# Antibody variants against a bacterial cold-shock protein

Our target was a bacterial cold-shock protein: MATGTVKWFNASKGFGFIASQDFPKDVFVHITAVKNAGLETLEEGQMVEFDAEPDRKDPSRTSAQNLKAI

We began with this antibody Fv, each chain numbered sequentially: VH: EVQLVQSGAEVKKPGASVKVSCKASGYILTKLLMHWVRQAPGQGLEWIGYINPRNGLATYRRKFQGRVTMTADTSTSTVYMELSSLRSEDTAVYYCARRLSQGSFELFAYWGQGTLVTVSS VL: DVQVTQSPSSLSASVGDRVTITCRSSQSLTSEYGMDFLSWYLHKPGKAPQLLIYEASTRASGVPDRFSGSGSGTDFTLTISSLQPEDFATYYCQQSLDTPLTFGQGTKVEIK

Co-folded model of the target and the binder:
């Protein structure tokens, strides 16, 4: 589990980014992961915990799963 | 209406510190990150970092790490940027800036008026 | 870090001219979902910067339609179709894909 701050999230476009000191690049988050956590959206500045996975289209970037609001 | 009002110009000697304020009105401070950007004379814009006013945690550009501290006071709806160990090359106009609204892609839509910090012997 | 570089550094132009400024990124700014994290700003001395274009090609509210943005990936362009007296300023591109957020070095547009 890593932690980070939501940099921004756009529910209409269905994705956003999390800034985390555990990763060199901002962590991608898809709305599916947000809804699986029981949330409708994320707010800029919100703190979250997450599991990191390699991003499907850019393996140098990380995607977030198993989100928890904290 | 959203407004970001910064503190007035400052003149400092090398080695001193400066603390610039940015008072936010027209929105709830804790809803959005607050960024700081500067421009030295004859130079371009340079991002310094941002603060999350909800929890007080900040992210700084590496060159400023160890010299910059950002803080937020939610009771006065104000964020601060303090830069220490000032050098002449820190002479610049300092701006606070924020996103248009939650989730918007318009990243720096609102700016403070700028604060001139002059570092001279 | 993601670097963005503008060309030219400066130019001289007359009112009514078509002006083109380019911005090149050291990494692709295009997301998995086709979004380009590239913005353009106008900056005049003594004033705060003004957002012109976001998502590479979308005009910010209140920006005249003579300003347009194009490009994707690593190469982006700002075009002013017919330069007006108020358009003499310095223009900056800025990437927002990753921290540190970075600006181009600027392009000063001066009156001829």
């Amino acid at each position: 589990m890593a932690t980070g701050t939501v940099k921004w999230f756009n529910a209409s476009k269905g994705f956003g980014f999390i800034a985390s000191q555990d990763f060199p690049k901002d962590v991608f988050v898809h709305i599916t992961a947000v809804k699986n956590a029981g949330l409708e959206t994320l707010e800029e500045g919100q703190m979250v915990e997450f599991d990191a996975e390699p991003d499907r289209k850019d393996p140098s970037r990380t995607s977030a799963q198993n989100l928890k609001a904290i | 209406e959203v407004q970001l009002v910064q503190s007035g110009a400052e003149v400092k000697k090398p080695g001193a510190s400066v603390k610039v304020s940015c008072k936010a009105s027209g929105y709830i401070l804790t809803k959005l990150l607050m960024h700081w950007v500067r421009q030295a004379p004859g130079q371009g814009l340079e991002w310094i970092g941002y603060i999350n006013p909800r929890n007080g945690l900040a992210t700084y550009r590496r060159k400023f790490q160890g010299r910059v501290t950002m803080t937020a006071d939610t009771s006065t709806s104000t964020v601060y940027m303090e830069l220490s160990s000032l050098r002449s090359e820190d002479t610049a106009v300092y701006y606070c800036a924020r996103r248009l609204s939650q989730g918007s892609f318009e990243l720096f839509a609102y700016w403070g008026q700028g604060t001139l910090v002059t570092v001279s012997s | 870090d993601v670097q963005v570089t503008q060309s030219p550094s400066s130019l001289s132009a007359s009112v009514g001219d078509r002006v083109t400024i380019t911005c090149r990124s050291s990494q692709s700014l295009t997301s998995e979902y086709g979004m380009d994290f590239l913005s353009w700003y106008l900056h005049k001395p003594g004033k705060a910067p003004q957002l012109l274009i976001y998502e590479a090609s979308t005009r910010a509210s209140g920006v005249p339609d003579r300003f347009s943005g194009s490009g994707s990936g690593t190469d982006f362009t700002l075009t002013i179709s017919s330069l007006q007296p108020e358009d003499f300023a310095t223009y900056y591109c800025q990437q927002s894909l990753d921290t540190p957020l970075t600006f181009g070095q600027g392009t000063k547009v001066e009156i001829k």

None of these antibodies was made or assayed; their structures and binding effects are all predictions.

## 1. Heavy-chain L32R

The first mutation was heavy-chain L32R, in CDR-H1, where leucine lay against target E44. Predicted affinity rose, and we carried the mutation forward. Arginine kept that contact and added a salt bridge, probably suiting the acidic partner better than a hydrocarbon had. Elsewhere, heavy-chain E106 gained a salt bridge to target K7.

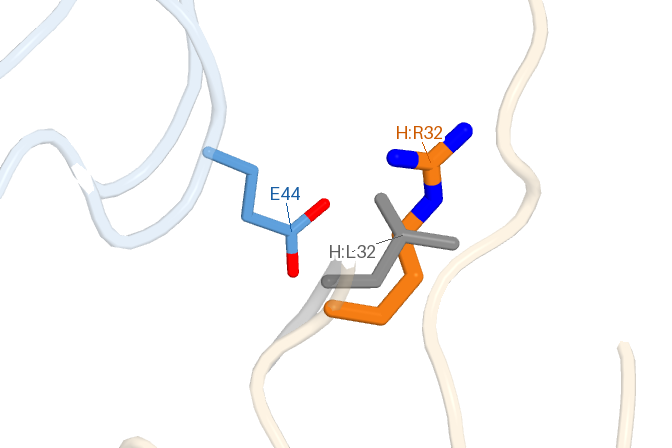
Heavy-chain L32R beside target E44, with the old side chain gray, the new one orange and the target blue. Here and below, any dashes link polar atoms that lie close in one sampled model; the text counts only contacts that most of the models share.

## 2. Heavy-chain G103Y/F105Y, light-chain D98E

Next we had heavy-chain G103Y/F105Y with light-chain D98E. In CDR-H3, the glycine backbone hydrogen-bonded to target N10 and the phenylalanine touched target W8. The CDR-L3 aspartate lay against target K25, near D26, and formed a salt bridge with R61.

This mutant ranked worse than the best design so far. The tyrosines preserved the old contacts, but glutamate only grazed target K25 and lost the bridge, a plausible cost that was not isolated.

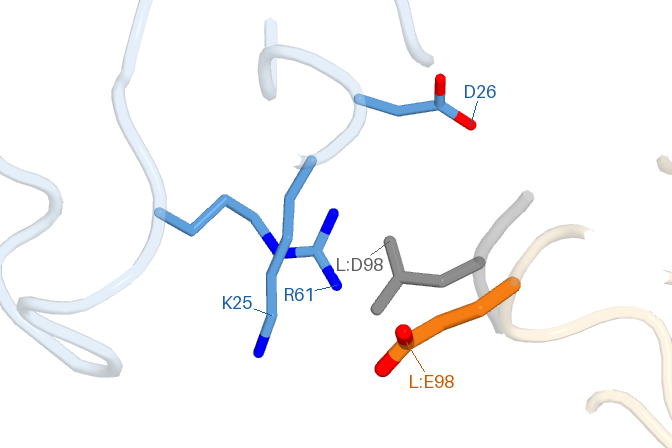
Light-chain D98E with target K25, D26 and R61.

## 3. Heavy-chain F105K

Heavy-chain F105K put lysine in place of the ring resting on target W8. The complex was predicted to be strongly destabilized. No reliable pose emerged, so we had no new contacts to read. Perhaps a positive charge was unwelcome near target K7 and K13.

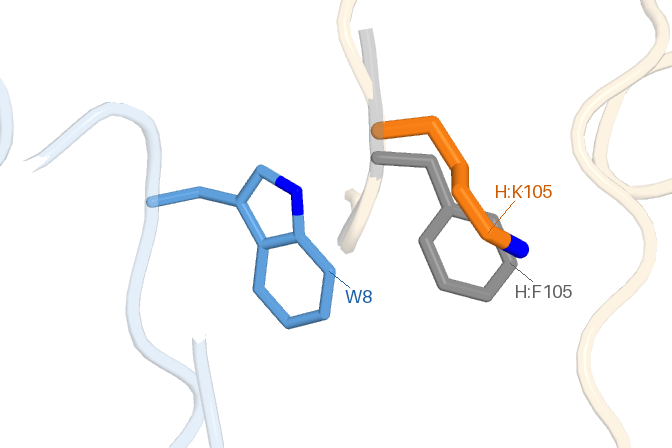
Heavy-chain F105K with target W8.

## 4. Heavy-chain F105S/E106D, light-chain M35Q

Then came heavy-chain F105S/E106D with light-chain M35Q. The phenylalanine touched target W8, the glutamate paired with target K7 near D26, and the CDR-L1 methionine contacted target K13 and F15.

Predicted affinity hardly moved, and we kept none of these mutations. Serine only brushed target W8, aspartate held K7 while sitting clear of D26, and glutamine retained just F15. Reduced charge repulsion may have offset the lost packing.

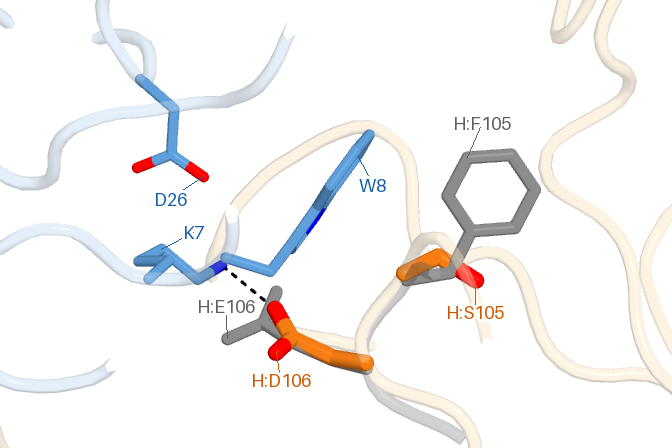
Heavy-chain F105S/E106D with target K7, W8 and D26.

## 5. Light-chain E32Y

Over in CDR-L1, light-chain E32Y replaced a glutamate that leaned on target K57. The mutant was predicted to bind better and became the best design so far.

Tyrosine nestled against target F15, F17 and F28, as well as D55, K57 and R61, and hydrogen-bonded to D55 and R61. This was an aromatic patch with a charged rim, and a ring tipped with a hydroxyl apparently served both parts.

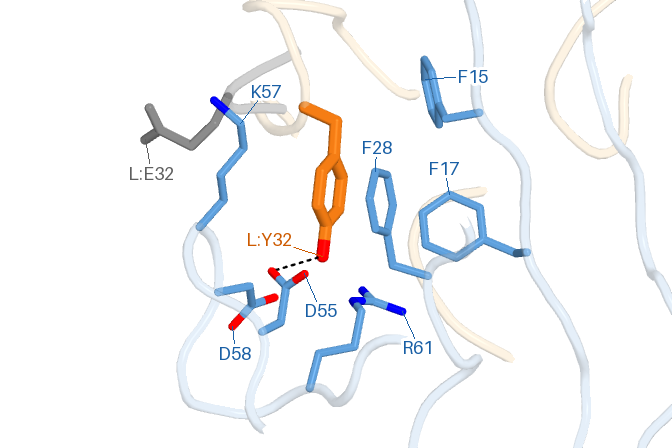
Light-chain E32Y among target F15, F17, F28, D55, K57 and R61.

## 6. Heavy-chain E106D

What about heavy-chain E106D alone? The glutamate lay along target K7 and formed a salt bridge with it, close to target D26. Predicted affinity fell sharply.

Aspartate kept the bridge but lost the packing, and heavy-chain S104 lost its hydrogen bond to target N10. Reach may have mattered, but only in context, since the same mutation had been part of a neutral combination in mutant 4.

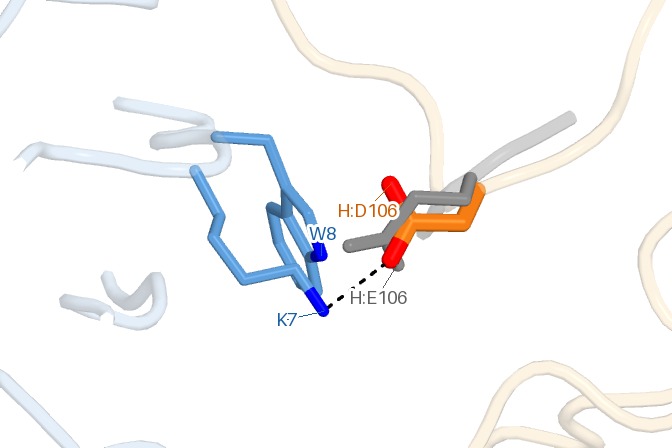
Heavy-chain E106D with target K7 and W8.

## 7. Heavy-chain R32H

Heavy-chain R32H changed the arginine that touched target E44 and paired with its charge. The ranking was essentially unchanged, so arginine stayed. Histidine lay against the same glutamate and hydrogen-bonded to it, suggesting that a hydrogen bond could serve here about as well as a salt bridge.

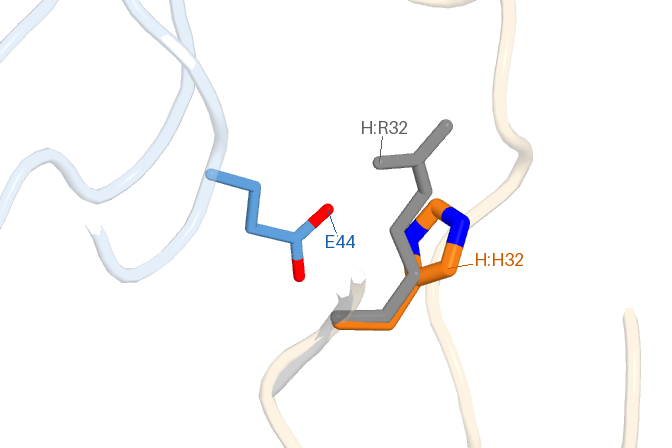
Heavy-chain R32H beside target E44.

## 8. Heavy-chain R32N/L33R/R99K

Heavy-chain R32N/L33R/R99K altered the cluster around target E44. The arginines formed salt bridges to it, while the leucine touched it and bonded to it through the backbone. R99, in CDR-H3, also rested on target W8.

This mutant ranked far worse. The new arginine and lysine each reached target E44 and the K7 backbone, but asparagine scarcely met E44, and lysine lost the packing on W8 and E44. Supplying positive charge was apparently not enough, though we could not blame any one mutation.

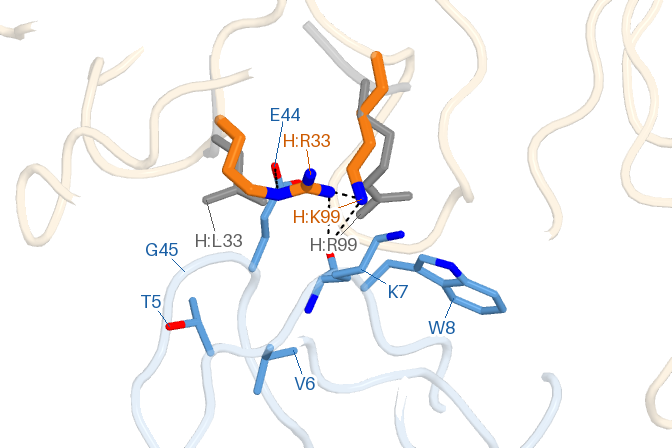
Heavy-chain L33R/R99K with target residues including K7, W8 and E44.

## 9. Heavy-chain F105I

Heavy-chain F105I swapped the ring on target W8 for a branched aliphatic side chain. Predicted binding stayed about level, and phenylalanine remained. Isoleucine still contacted the tryptophan, so an aromatic ring seemed unnecessary. The bond from heavy-chain S104 to target N10 vanished here too, making its loss a poor explanation for mutant 6.

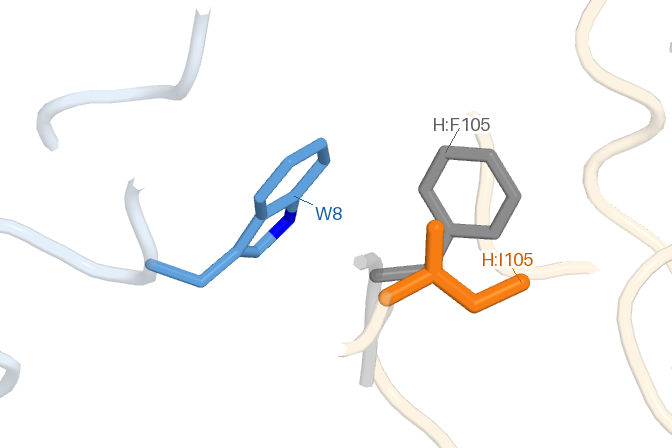
Heavy-chain F105I with target W8.

## 10. Heavy-chain K31S/Q102S/E106D

In heavy-chain K31S/Q102S/E106D, the outgoing lysine and glutamine only skimmed target E44 and N10, respectively, whereas the glutamate lay against target K7 in a salt bridge. The combination was predicted to bind worse.

Both serines stayed peripheral. Aspartate again kept the bridge without the packing and, given mutant 6, was the likeliest cause.

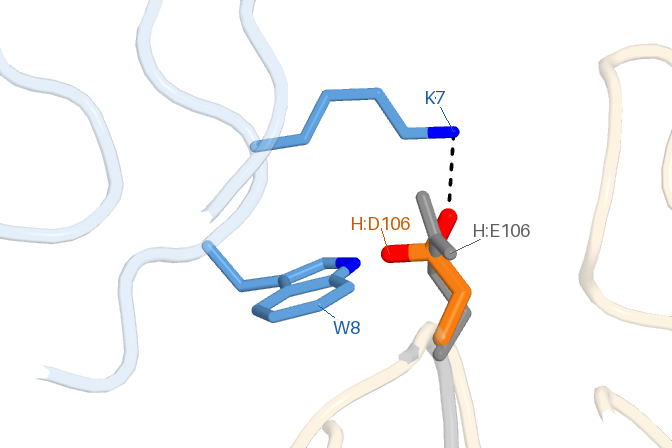
Heavy-chain E106D with target K7 and W8.

## 11. Heavy-chain S104D, light-chain Y32F/E55Y

Here heavy-chain S104D joined light-chain Y32F/E55Y. The serine touched target W8 and K13 and bonded to N10, the tyrosine spanned the aromatic patch and its rim, and the CDR-L2 glutamate paired with target K13.

We saw a large fall in predicted affinity. Aspartate made only glancing contact, and the new tyrosine touched target K13 without a salt bridge. Phenylalanine left the aromatic patch, meeting only target K57 and D58. The missing hydroxyl may have anchored the ring, although all three mutations could have contributed.

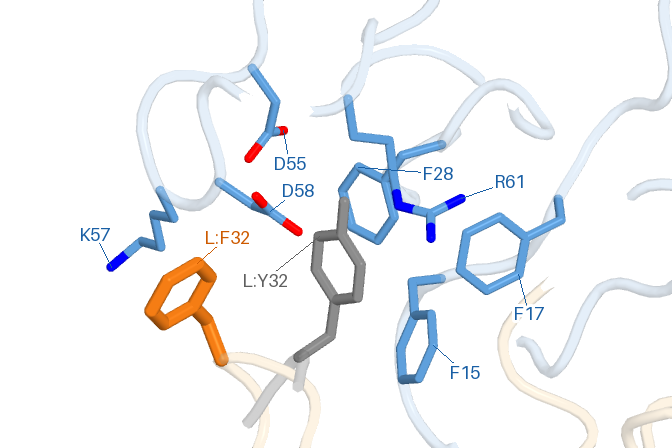
Light-chain Y32F with target F15, F17, F28, D55, K57, D58 and R61.

## 12. Heavy-chain R54K

In CDR-H2, heavy-chain R54K replaced an arginine lying across target G45 and Q46. It ranked worse than the best design so far. Lysine carried the same charge but found no lasting contact, so arginine's length and flat guanidinium group probably mattered on this surface.

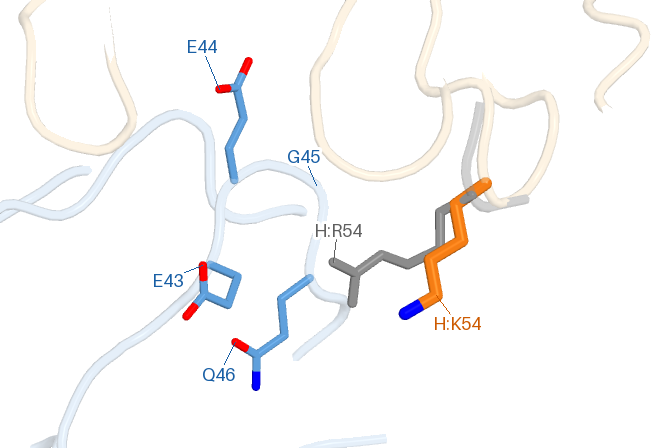
Heavy-chain R54K with target E43, E44, G45 and Q46.

## 13. Heavy-chain R99Q

Heavy-chain R99Q changed only the arginine that rested on target W8 and E44 and formed a salt bridge to the latter. The mutation was predicted to destabilize the complex greatly.

Glutamine hydrogen-bonded to target E44, but the packing and charge pairing were gone. Unlike heavy-chain position 32, this site seemed to need more than a polar partner for the glutamate.

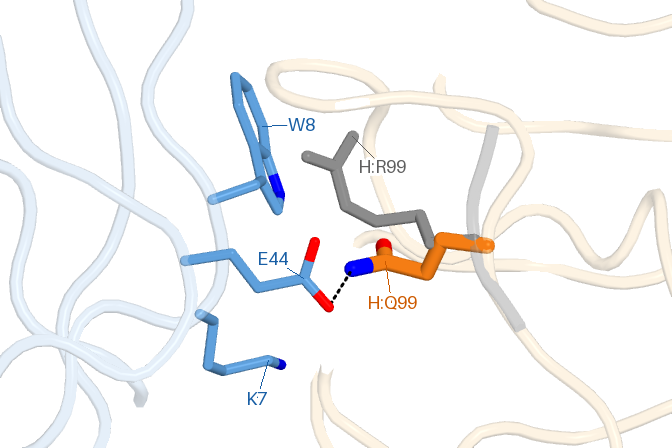
Heavy-chain R99Q with target K7, W8 and E44.

## 14. Heavy-chain R54H/R99N, light-chain Y33M

Heavy-chain R54H/R99N came with light-chain Y33M. The first arginine covered target G45 and Q46, the second engaged target W8 and E44, and the CDR-L1 tyrosine touched target F15 and hydrogen-bonded to H30.

Predicted binding was much worse. Histidine had no stable partner, asparagine hardly reached target E44, and methionine kept F15 without the bond to H30. Replacing either arginine alone had already hurt, so their loss likely contributed; the methionine's share remained unknown.

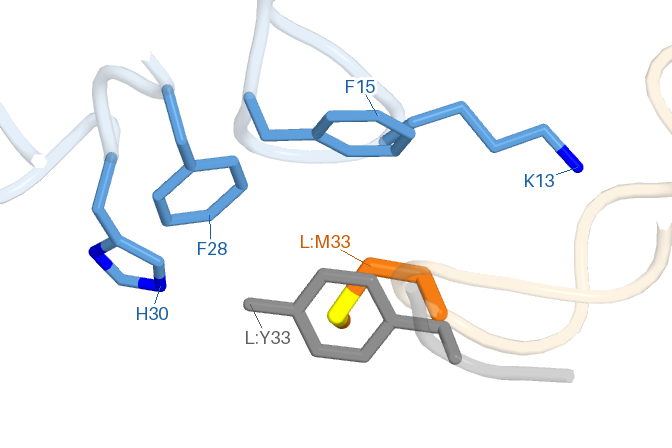
Light-chain Y33M with target K13, F15, F28 and H30.

## 15. Heavy-chain R32K/L33R, light-chain Y32Q

Heavy-chain R32K/L33R with light-chain Y32Q changed the arginine and leucine at target E44, along with the tyrosine on the aromatic patch. This one ranked far below the best design so far.

Lysine and the new arginine both formed salt bridges to target E44, and the arginine also reached K7. Glutamine retained target F28, K57 and a bond to D55, but lost F15, F17 and R61. Losing the ring was a plausible cause, though heavy-chain L33R, shared with mutant 8, was also suspect.

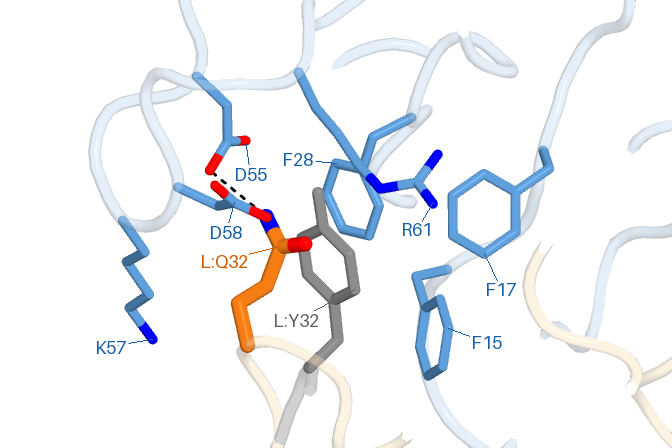
Light-chain Y32Q with target F15, F17, F28, D55, K57 and R61.

## 16. Heavy-chain Y50W

Heavy-chain Y50W enlarged a CDR-H2 ring that touched target K7. The predicted stability of the complex changed little, and tyrosine stayed. Tryptophan contacted target T5 and A19 instead, apparently an even trade.

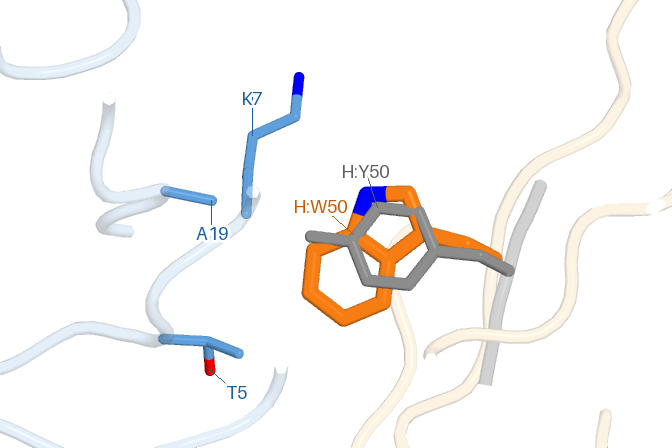
Heavy-chain Y50W with target T5, K7 and A19.

## 17. Heavy-chain N52H

Nearby, heavy-chain N52H replaced an asparagine that sat against target G45 and hydrogen-bonded to its backbone. Predicted affinity dropped steeply.

Histidine lay on target T5 and gave up G45, while light-chain Y32 and T99 lost packing on target R61 and a bond to target K7, respectively. A backbone hydrogen bond demands precise geometry, which the bulkier ring probably could not supply.

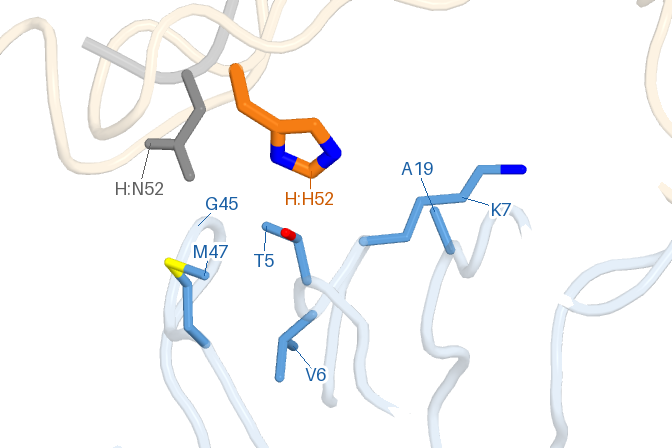
Heavy-chain N52H with target residues including T5, K7 and G45.

## 18. Heavy-chain R32H/G103S/F105S

Heavy-chain R32H/G103S/F105S changed the arginine paired with target E44, a glycine that by now only grazed target N10, and the phenylalanine on target W8. The mutant ranked better, and we kept all three mutations.

Histidine touched and hydrogen-bonded to target E44, heavy-chain S103 brushed target W8 and N10, and heavy-chain S105 maintained contact with W8. These contacts did not explain the gain. R32H alone had been neutral, which pointed to the serines or to the combination.

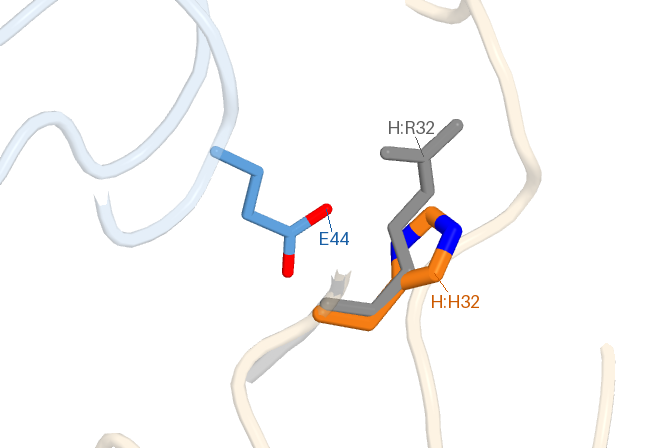
Heavy-chain R32H beside target E44.

## The overall best design and what the target wanted

Mutant 18 was the overall best. It carried heavy-chain L32H/G103S/F105S and light-chain E32Y relative to the start, ranked far better than that design, and had a confidently predicted interface.

Its sequence was: VH: EVQLVQSGAEVKKPGASVKVSCKASGYILTKHLMHWVRQAPGQGLEWIGYINPRNGLATYRRKFQGRVTMTADTSTSTVYMELSSLRSEDTAVYYCARRLSQSSSELFAYWGQGTLVTVSS VL: DVQVTQSPSSLSASVGDRVTITCRSSQSLTSYYGMDFLSWYLHKPGKAPQLLIYEASTRASGVPDRFSGSGSGTDFTLTISSLQPEDFATYYCQQSLDTPLTFGQGTKVEIK

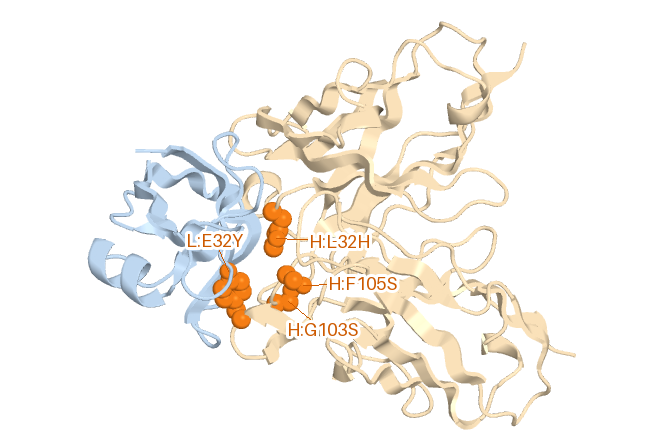
The whole final complex, with the target pale blue, the binder pale orange and side chains that differ from the start as orange spheres.

So what did the predictions favor? On the target's aromatic patch of F15, F17 and F28, they favored tyrosine at light-chain position 32, with a ring for packing and a hydroxyl for target D55. Light-chain Y33 and F37 extended that aromatic surface, though neither was varied alone.

Around target E44, they favored arginine at heavy-chain position 99, which also reached target W8, and arginine or histidine over leucine at heavy-chain position 32. Beside these, they preferred compact heavy-chain N52 for the target's G45 backbone and long heavy-chain R54 across G45 and Q46. Against target K7, glutamate was the safer choice at heavy-chain position 106.

There was more freedom at heavy-chain position 50, which accepted tryptophan, and at 105, which accepted isoleucine or, in combination, serine. The predictions argued against lysine at 105, against histidine at heavy-chain 52, and against assuming that equal charge meant equal fit: heavy-chain R54K and E106D each kept the charge, lost packing and lowered predicted affinity.